# Reshaping an antibody interface with a nuclear transport factor 2 family protein

The target was a nuclear transport factor 2 family protein from Alphaproteobacteria. Its site combined a helical surface near the C-terminus, bearing both hydrophobic and charged side chains, with a neighbouring loop.

Target sequence: MTPQVKHFLDNWHQAVRERDAERLSSIIAEGCELHSPVVWKPSADKHYLLHILMGVITVVEGFDYRQEWVSGNDLILEFTGTVEGKGLVGIDKITLNDEGQMVRIEVLIRPMNTLMEFAGKMREHALRYKPEAANG

Starting antibody Fv: VH: QVQLQESGAGLVKPSETLSLTCGVAGGSINLHFWSWIRQPPGKGLEWIGEILNKSSTNYNPSLKSRVTISVDTSKSQFSLKLSSVTAADTAVYYCARQDPKNVFKYRFDYWGQGTLVTVSS VL: DIQMTQSPSILSASVGDRVTITCRASQSIGDDVAWYQQKPGKAPTLVIYDASDLQSGVPSRFSGTESGTEFTLTISSLQPDDFATYYCQQANSIPPTFGQGTKLEIK

Folding the sequences together gives this model.
Amino acid sequence: MTPQVKHFLDNWHQAVRERDAERLSSIIAEGCELHSPVVWKPSADKHYLLHILMGVITVVEGFDYRQEWVSGNDLILEFTGTVEGKGLVGIDKITLNDEGQMVRIEVLIRPMNTLMEFAGKMREHALRYKPEAANG
Amino acid sequence: QVQLQESGAGLVKPSETLSLTCGVAGGSINLHFWSWIRQPPGKGLEWIGEILNKSSTNYNPSLKSRVTISVDTSKSQFSLKLSSVTAADTAVYYCARQDPKNVFKYRFDYWGQGTLVTVSS
Amino acid sequence: DIQMTQSPSILSASVGDRVTITCRASQSIGDDVAWYQQKPGKAPTLVIYDASDLQSGVPSRFSGTESGTEFTLTISSLQPDDFATYYCQQANSIPPTFGQGTKLEIK
């Protein structure tokens, strides 16, 4: 594991634990792509990505990382939690650039019934996104 | 593939409740958001509301006090009730599927054929 | 509610013509516009989504554009099957709202 990858992971876990959007922003590259478990077309809007990530850790009750795999600049972070009392397991498939900044995240979630509850709650969260405020 | 079919009474008396059912064939009803949309004769379209599951509904604010949308997954059906109807509620009523390509956007890729409901004494 | 103002209300044209229908949103909605075609006695069918993306099975003579809060649907060479009523719809916010329609008639 390179120092850049270790720095990313330390900051990612601290930011998720503390719900620190500014810390997340510091390790995400401009134009980072979000590949969502419920929307096929990827987003390359970093501010939208930050809004969505903060929503995931709020919508998923008891959000916790269980296991991780690292291969060069590619990471898989497995998480668990519940939505409406139903358990879920998901992965964050992350790609870093050589500077240790995230340039792509793909999120995969099972099972389907919990994924649909997650989708409903995330849609309400996504509706609160305000692009004009994000320019700050 | 996915097929939607509206059914229910075509004539409703003023002040009574309009009640329609949409049968869903060729797909899993619990995997999508479903909507009701209406069109008064010779006029445009108005979204009534949506349902994902029994606890996850959203309604047009203009109709919210009179609308109930429900789902019966065992029968692969979802339903509309619109209370206290007047002549202004006369319309063709459509059920529709929200486009699953992006569940965050309110657009509709499959529609039923529509059913006319007339409110008249 | 976001208002969608559509023009013209009626458009007369001939087979082979290029036609453009315009829709304006009362506020910013990004590219969150859908276009529907509706023939008499039939349900609407989705033609364009995300302002410019063609729904599967829709002929390539249909296209859409976005400029700020103004959106267009263009049919590059009208066919007999294209005479119908067209609706724009904002897909950004609850309640989703439709333009009042454009009836495309044979001249």
């Amino acid at each position: 594991m390179t120092p850049q990858v270790k720095h990313f992971l330390d900051n990612w876990h601290q930011a998720v634990r503390e719900r620190d959007a500014e810390r997340l922003s510091s390790i995400i590259a401009e134009g980072c792509e979000l590949h969502s478990p419920v929307v096929w077309k990827p987003s390359a809007d970093k501010h939208y990505l930050l809004h969505i990530l903060m929503g995931v850790i709020t919508v998923v009750e008891g959000f916790d990382y269980r296991q991780e795999w690292v291969s060069g600049n590619d990471l898989i972070l497995e998480f668990t939690g519940t939505v409406e009392g139903k358990g879920l397991v998901g992965i964050d498939k992350i790609t870093l650039n050589d500077e240790g900044q995230m340039v792509r995240i793909e999120v995969l979630i099972r099972p389907m019934n919990t994924l649909m509850e997650f989708a409903g709650k995330m849609r309400e969260h996504a509706l609160r996104y305000k692009p004009e405020a994000a320019n700050g | 593939q996915v097929q939607l079919q509206e059914s229910g009474a075509g004539l409703v008396k003023p002040s009574e409740t309009l009640s329609l059912t949409c049968g869903v064939a060729g797909g899993s009803i619990n995997l999508h958001f479903w909507s009701w949309i209406r069109q008064p004769p010779g006029k445009g379209l108005e979204w009534i509301g949506e349902i994902l599951n029994k606890s996850s509904t959203n309604y047009n604010p203009s109709l919210k006090s009179r609308v109930t949308i429900s789902v019966d997954t065992s029968k692969s059906q979802f339903s509309l009730k619109l209370s206290s109807v007047t002549a202004a509620d006369t319309a063709v009523y459509y059920c529709a599927r929200q486009d699953p390509k992006n569940v965050f956007k309110y657009r509709f890729d499959y529609w039923g054929q529509g059913t006319l409901v007339t409110v008249s004494s | 509610d976001i208002q969608m103002t559509q023009s013209p209300s009626i458009l007369s044209a001939s087979v082979g013509d290029r036609v453009t229908i315009t829709c304006r949103a009362s506020q910013s909605i990004g590219d969150d516009v859908a276009w529907y075609q509706q023939k008499p006695g039939k349900a609407p069918t989705l033609v364009i989504y995300d302002a410019s993306d063609l729904q599967s099975g829709v002929p390539s003579r249909f296209s859409g554009t976005e400029s700020g809060t103004e959106f267009t649907l263009t049919i590059s060479s009208l066919q007999p099957d294209d005479f119908a009523t067209y609706y724009c719809q904002q897909a950004n916010s609850i309640p989703p709202t439709f333009g009042q329609g454009t009836k495309l008639e044979i001249k």

All structures and binding changes described here came from a computational model that assessed predicted interfaces, and none was measured. Residues are numbered sequentially along each chain.

In the starting complex, heavy-chain Phe33, Glu50, Gln98 and Tyr106 gathered around target Arg123, while heavy-chain Leu31 and Leu52 rested on target Met112 and Met116, respectively. The tip of CDR-H3 ran along the target loop from Val38 to Trp40, with heavy-chain Phe104 bridging loop and helix. Each mutant was made from the working design, the best found up to that point, and compared with it.

## The helical face from Met116 to Leu127

Heavy-chain His32Phe/Leu52Ile/Asn102Tyr was predicted to bind far worse. Leu52 had lain against target Met116, which His32 grazed, and Asn102 had rested on target Val39. The mutant could not be placed reliably on the target. Altered branching or extra bulk may have spoiled the fit, but no single substitution could be blamed.

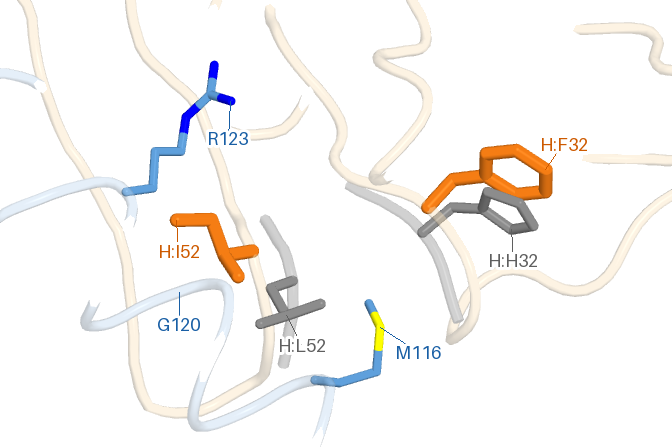
Heavy-chain Leu52Ile and His32Phe near target Met116, Gly120 and Arg123, with old side chains gray, new ones orange and target residues blue. Here and below, any dashes link polar atoms that lie close in one sampled model; the text goes by what most predictions agree on, which may be fewer bonds.

Heavy-chain Lys101Arg/Tyr106Arg/Arg107Ala left predicted binding about the same and was not kept. Position 101 lost its backbone hydrogen bond to target Trp40. Arg106 gave up the tyrosine's contact with target Leu127 and stayed against Arg123, bringing like charges together, while position 107 had no steady contact in either form. The contacts did not explain why these apparent losses cost so little.

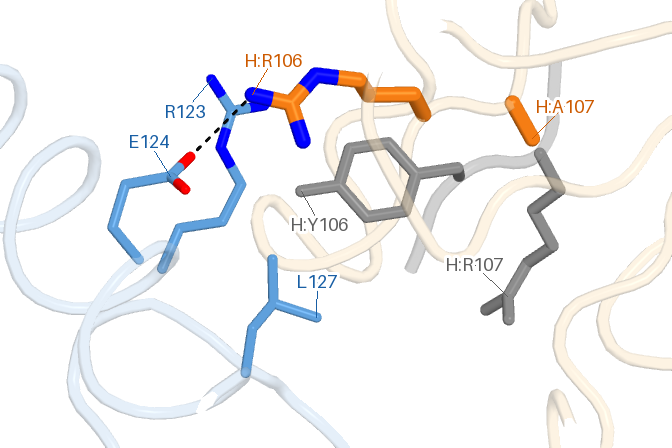
Heavy-chain Tyr106Arg and Arg107Ala with target Arg123, Glu124 and Leu127.

The calculation strongly disfavored heavy-chain Asn30Thr/Phe33Lys/Tyr106Ser. Asn30 had only brushed target Met116, but both aromatic rings had pressed against target Arg123. No dependable binding mode emerged, plausibly because the arginine lost that cover and faced a repelling lysine.

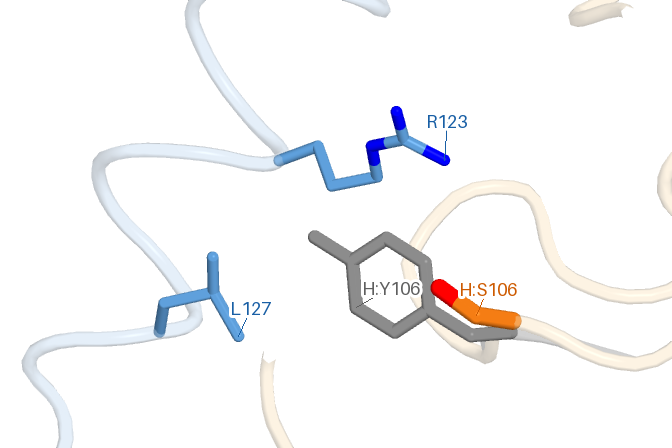
Heavy-chain Tyr106Ser, laid onto the working design's pose, beside target Arg123 and Leu127.

Heavy-chain Phe33His/Leu52Gln with light-chain Asp50Thr was much less likely to bind, by the model. Phe33 had contacted target Arg123 and Leu52 target Met116, whereas Asp50 had scarcely reached target Lys41. More polar side chains probably suited the heavy-chain positions poorly, although the mutant's placement was too uncertain to reveal new contacts.

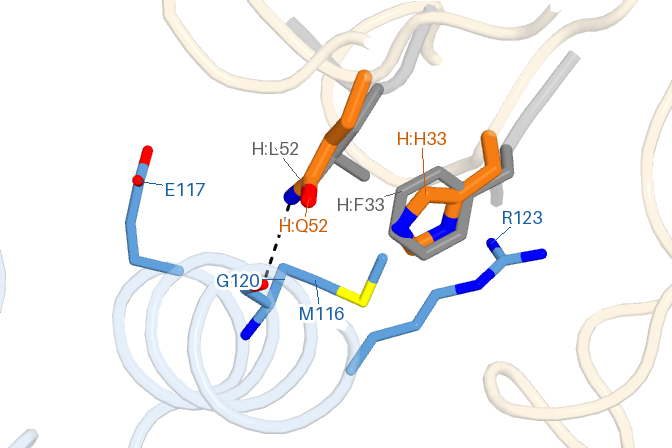
Heavy-chain Phe33His and Leu52Gln with target Met116, Glu117, Gly120 and Arg123.

With heavy-chain Phe33Gln/Glu50Tyr and light-chain Asn92Gln, the modelled interface deteriorated sharply. The substitutions removed both the Phe33 ring and the Glu50 salt bridge from target Arg123; Asn92 had made only glancing contact with target Leu127. The model found no convincing arrangement, and the loss of the arginine's partners was a likely reason. The starting antibody remained the working design.

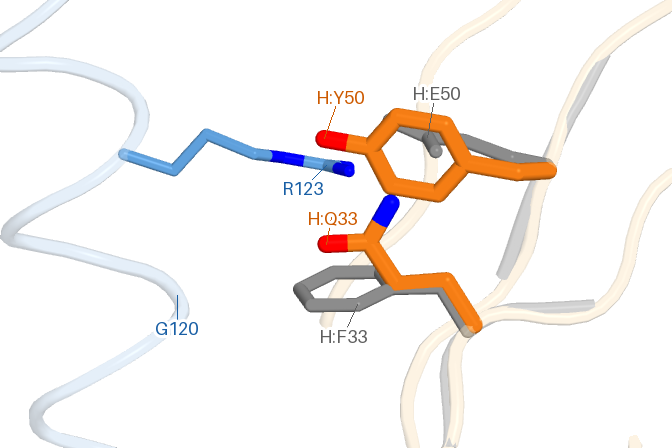
Heavy-chain Phe33Gln and Glu50Tyr, superimposed on the working design's pose, near target Gly120 and Arg123.

## CDR-H3 and its neighbouring loops

Heavy-chain Gln98Glu/Pro100Gly/Tyr106Phe was predicted to bind better and became the working design. Glutamate, similar in shape to glutamine but negatively charged, turned a hydrogen bond with target Arg123 into a salt bridge. Phe106 preserved the contacts with target Arg123 and Leu127, and position 100 still only skimmed target Val38.

Elsewhere, heavy-chain Val103 gained a backbone hydrogen bond with target Val38, heavy-chain Leu31 reached target Met116, and the hydrogen bond to target Glu117 passed from heavy-chain Asn53 to Ser55. The salt bridge was an appealing explanation, but glycine may also have let the loop settle differently.

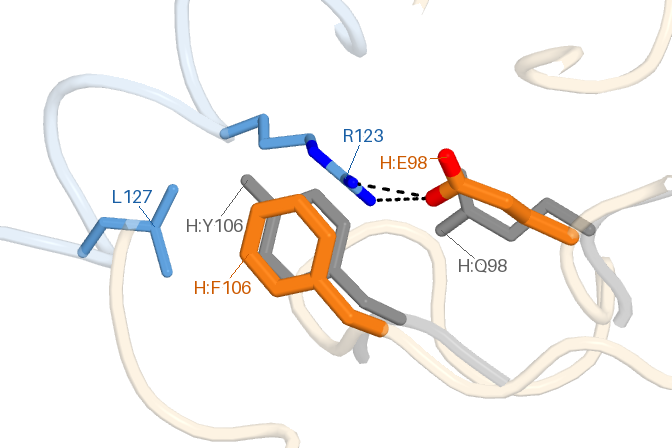
Heavy-chain Tyr106Phe and Gln98Glu beside target Arg123 and Leu127.

Heavy-chain Asn53Tyr/Glu98Phe/Phe104Pro was heavily disfavored by the calculation. Asn53 had been marginal, but Glu98 had paired with target Arg123, and Phe104 had nestled among target Val38, Val39, Met122, Arg123 and Ala126. Losing the charge and that ring together probably explained why no reliable complex was predicted, and proline may also have distorted the loop.

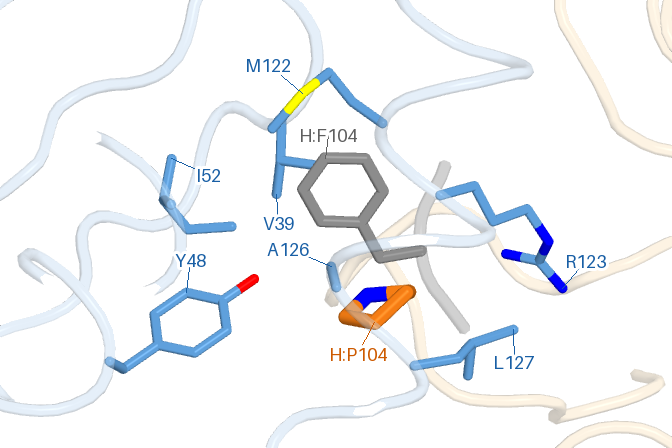
Heavy-chain Phe104Pro amid target residues including Val39, Tyr48, Met122, Arg123 and Ala126.

Heavy-chain Asn30Tyr/Leu31Tyr/Ser56Thr was less likely to bind, by the model. Tyr31 covered target Met112 and Met116 as leucine had, Tyr30 lost a faint contact with Met116, and Thr56 stayed peripheral near target Gly120 and Glu124. Meanwhile, heavy-chain Leu52 lost its packing against Met116, and heavy-chain Val103 its backbone hydrogen bond to target Val38. The larger residues may have shifted the neighbouring loops.

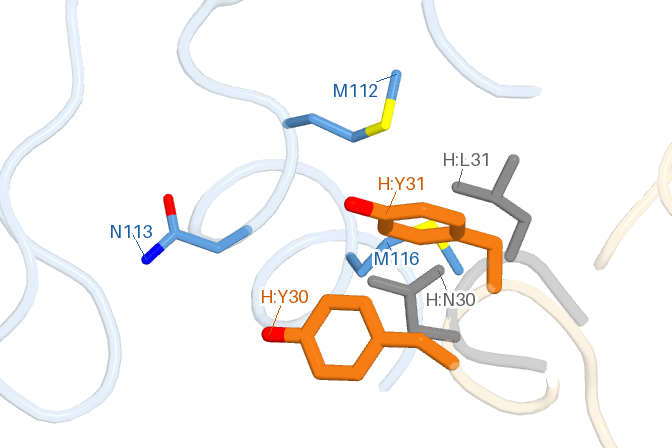
Heavy-chain Leu31Tyr and Asn30Tyr with target Met112, Asn113 and Met116.

The modelled interface improved with heavy-chain Phe104Tyr/Phe106Pro, and both substitutions were carried forward. Tyr104 touched the same target residues as phenylalanine had, while Pro106 gave up target Leu127 and hardly reached Arg123. These contacts did not account for the gain. Proline might have stiffened CDR-H3 in a useful shape; in any case, an aromatic ring at position 106 was dispensable here.

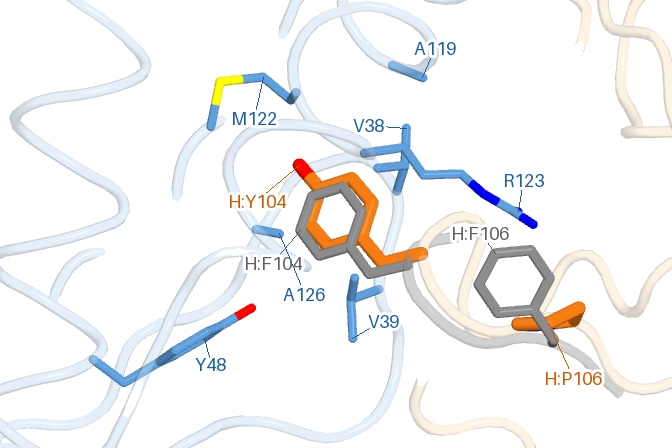
Heavy-chain Phe104Tyr and Phe106Pro with target Val38, Val39, Met122, Arg123 and Ala126.

## The Val38 to Lys41 loop and the adjoining helix

The calculation favored heavy-chain Thr57Ile/Lys101Leu/Tyr104Phe, which became the working design. Leu101 kept the backbone hydrogen bond to target Trp40 and added packing against it, as suits a hydrophobic side chain beside an indole ring. Position 57 made no steady contact before or after, and restoring Phe104 left its partners unchanged. Leucine offered the most visible explanation, though it was not tested alone.

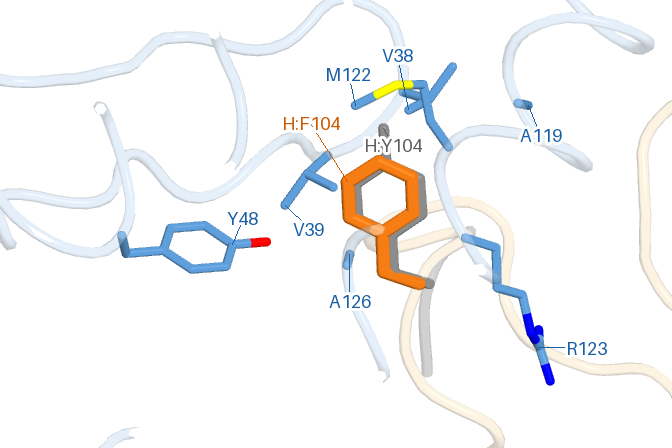
Heavy-chain Tyr104Phe among target Val38, Val39, Tyr48, Met122, Arg123 and Ala126.

Heavy-chain Asn30Ser/Leu101Arg made no appreciable difference to the modelled interface, so the working design stood. Ser30 brushed target Met116 just as asparagine had. Arg101 held the backbone hydrogen bond to target Trp40 but lost the packing, a reason for caution in crediting the preceding gain to leucine alone.

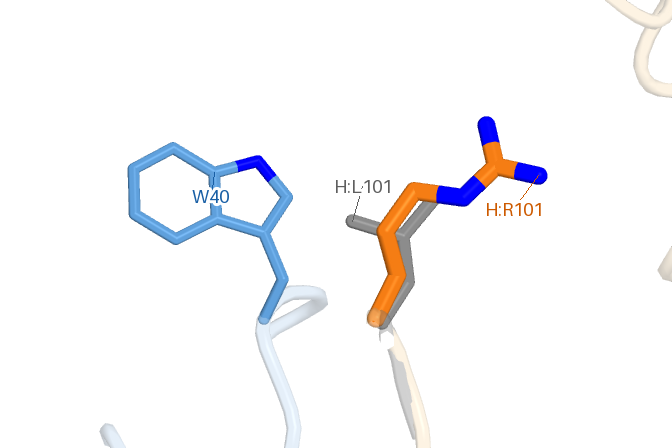
Heavy-chain Leu101Arg beside target Trp40.

Heavy-chain Ser55Trp/Leu101Asp/Val103Gln was predicted to bind worse. Trp55 traded contact with target Glu84 for Asn113, Met116 and Glu117, retaining a hydrogen bond to Glu117. Asp101 kept the interactions with target Trp40, and Gln103 added target Ala119 to valine's contacts. The contacts alone did not explain the decline, but placing polar groups against hydrophobic surface may have cost more in lost hydration than it returned.

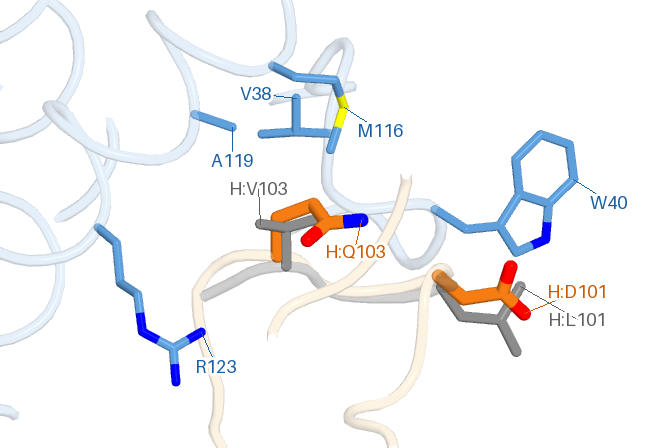
Heavy-chain Val103Gln and Leu101Asp with target Val38, Trp40, Met116, Ala119 and Arg123.

Heavy-chain Asn30Trp/Val103Trp with light-chain Ile94Gln made the modelled interface deteriorate greatly. Yet Trp30 reached target Met112, and Trp103 added target Met116 and Ala119 while keeping its backbone hydrogen bonds. Gln94 sat more firmly against target Leu127, and light-chain Asp31 gained a salt bridge to target Lys41. The added contacts gave no reason for the result, although the bulky tryptophans may have strained the fit.

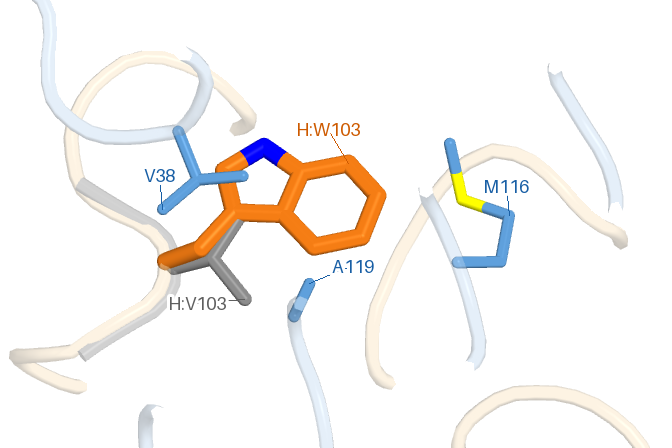
Heavy-chain Val103Trp near target Val38, Met116 and Ala119.

Heavy-chain Phe33Gln with light-chain Asp50Tyr was far less likely to bind, by the model. Gln33 still lay against target Arg123, but heavy-chain Glu98 lost its salt bridge to that arginine. Tyr50 replaced a salt bridge to target Lys41 with simple packing, and light-chain Asp53 lost its own bridge to the lysine. Heavy-chain Leu52 moved from target Met116 to Ala119 and Gly120, while heavy-chain Asn53 gained a hydrogen bond to the Met116 backbone. These new contacts apparently could not make up for the lost charge pairing.

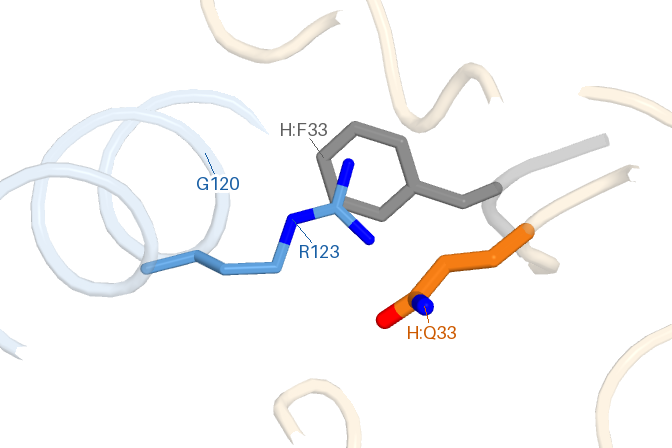
Heavy-chain Phe33Gln beside target Gly120 and Arg123.

## The whole interface

The best design carried heavy-chain Thr57Ile/Gln98Glu/Pro100Gly/Lys101Leu/Tyr106Pro and an unchanged light chain. It was predicted to bind far better than the starting antibody, with moderate confidence in the modelled interface.

Final sequence: VH: QVQLQESGAGLVKPSETLSLTCGVAGGSINLHFWSWIRQPPGKGLEWIGEILNKSSINYNPSLKSRVTISVDTSKSQFSLKLSSVTAADTAVYYCAREDGLNVFKPRFDYWGQGTLVTVSS VL: DIQMTQSPSILSASVGDRVTITCRASQSIGDDVAWYQQKPGKAPTLVIYDASDLQSGVPSRFSGTESGTEFTLTISSLQPDDFATYYCQQANSIPPTFGQGTKLEIK

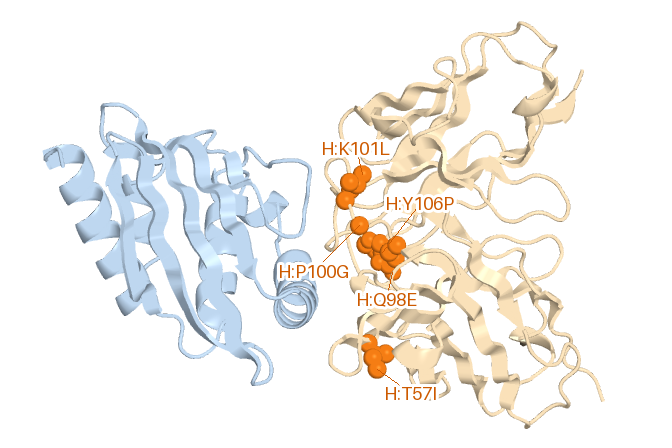
The whole final complex, with the target pale blue, the binder pale orange and side chains that differ from the start as orange spheres.

The predictions favored a binder that surrounded target Arg123 with acidic side chains at heavy-chain positions 50 and 98 and a phenylalanine at 33. An aromatic ring at heavy-chain 104, either phenylalanine or tyrosine, spanned the target's loop and helix. Heavy-chain leucines at 31 and 52 covered the target methionines, and heavy-chain Ser55 supplied a hydrogen bond to target Glu117. Along the target loop, the favored arrangement had backbone hydrogen bonds from heavy-chain 101 and 103, with leucine or arginine at 101 and a compact valine at 103, while light-chain Asp50 and Asp53 paired with target Lys41.

The changes to avoid, by these predictions, were replacing heavy-chain Phe33, removing the acidic partners of target Arg123 or Lys41, and adding bulk at heavy-chain 30, 31 or 103. Because every mutant combined substitutions, these preferences remained inferences. Overall, the calculation favored matched charges and preserved backbone pairing over larger side chains that merely touched more of the target.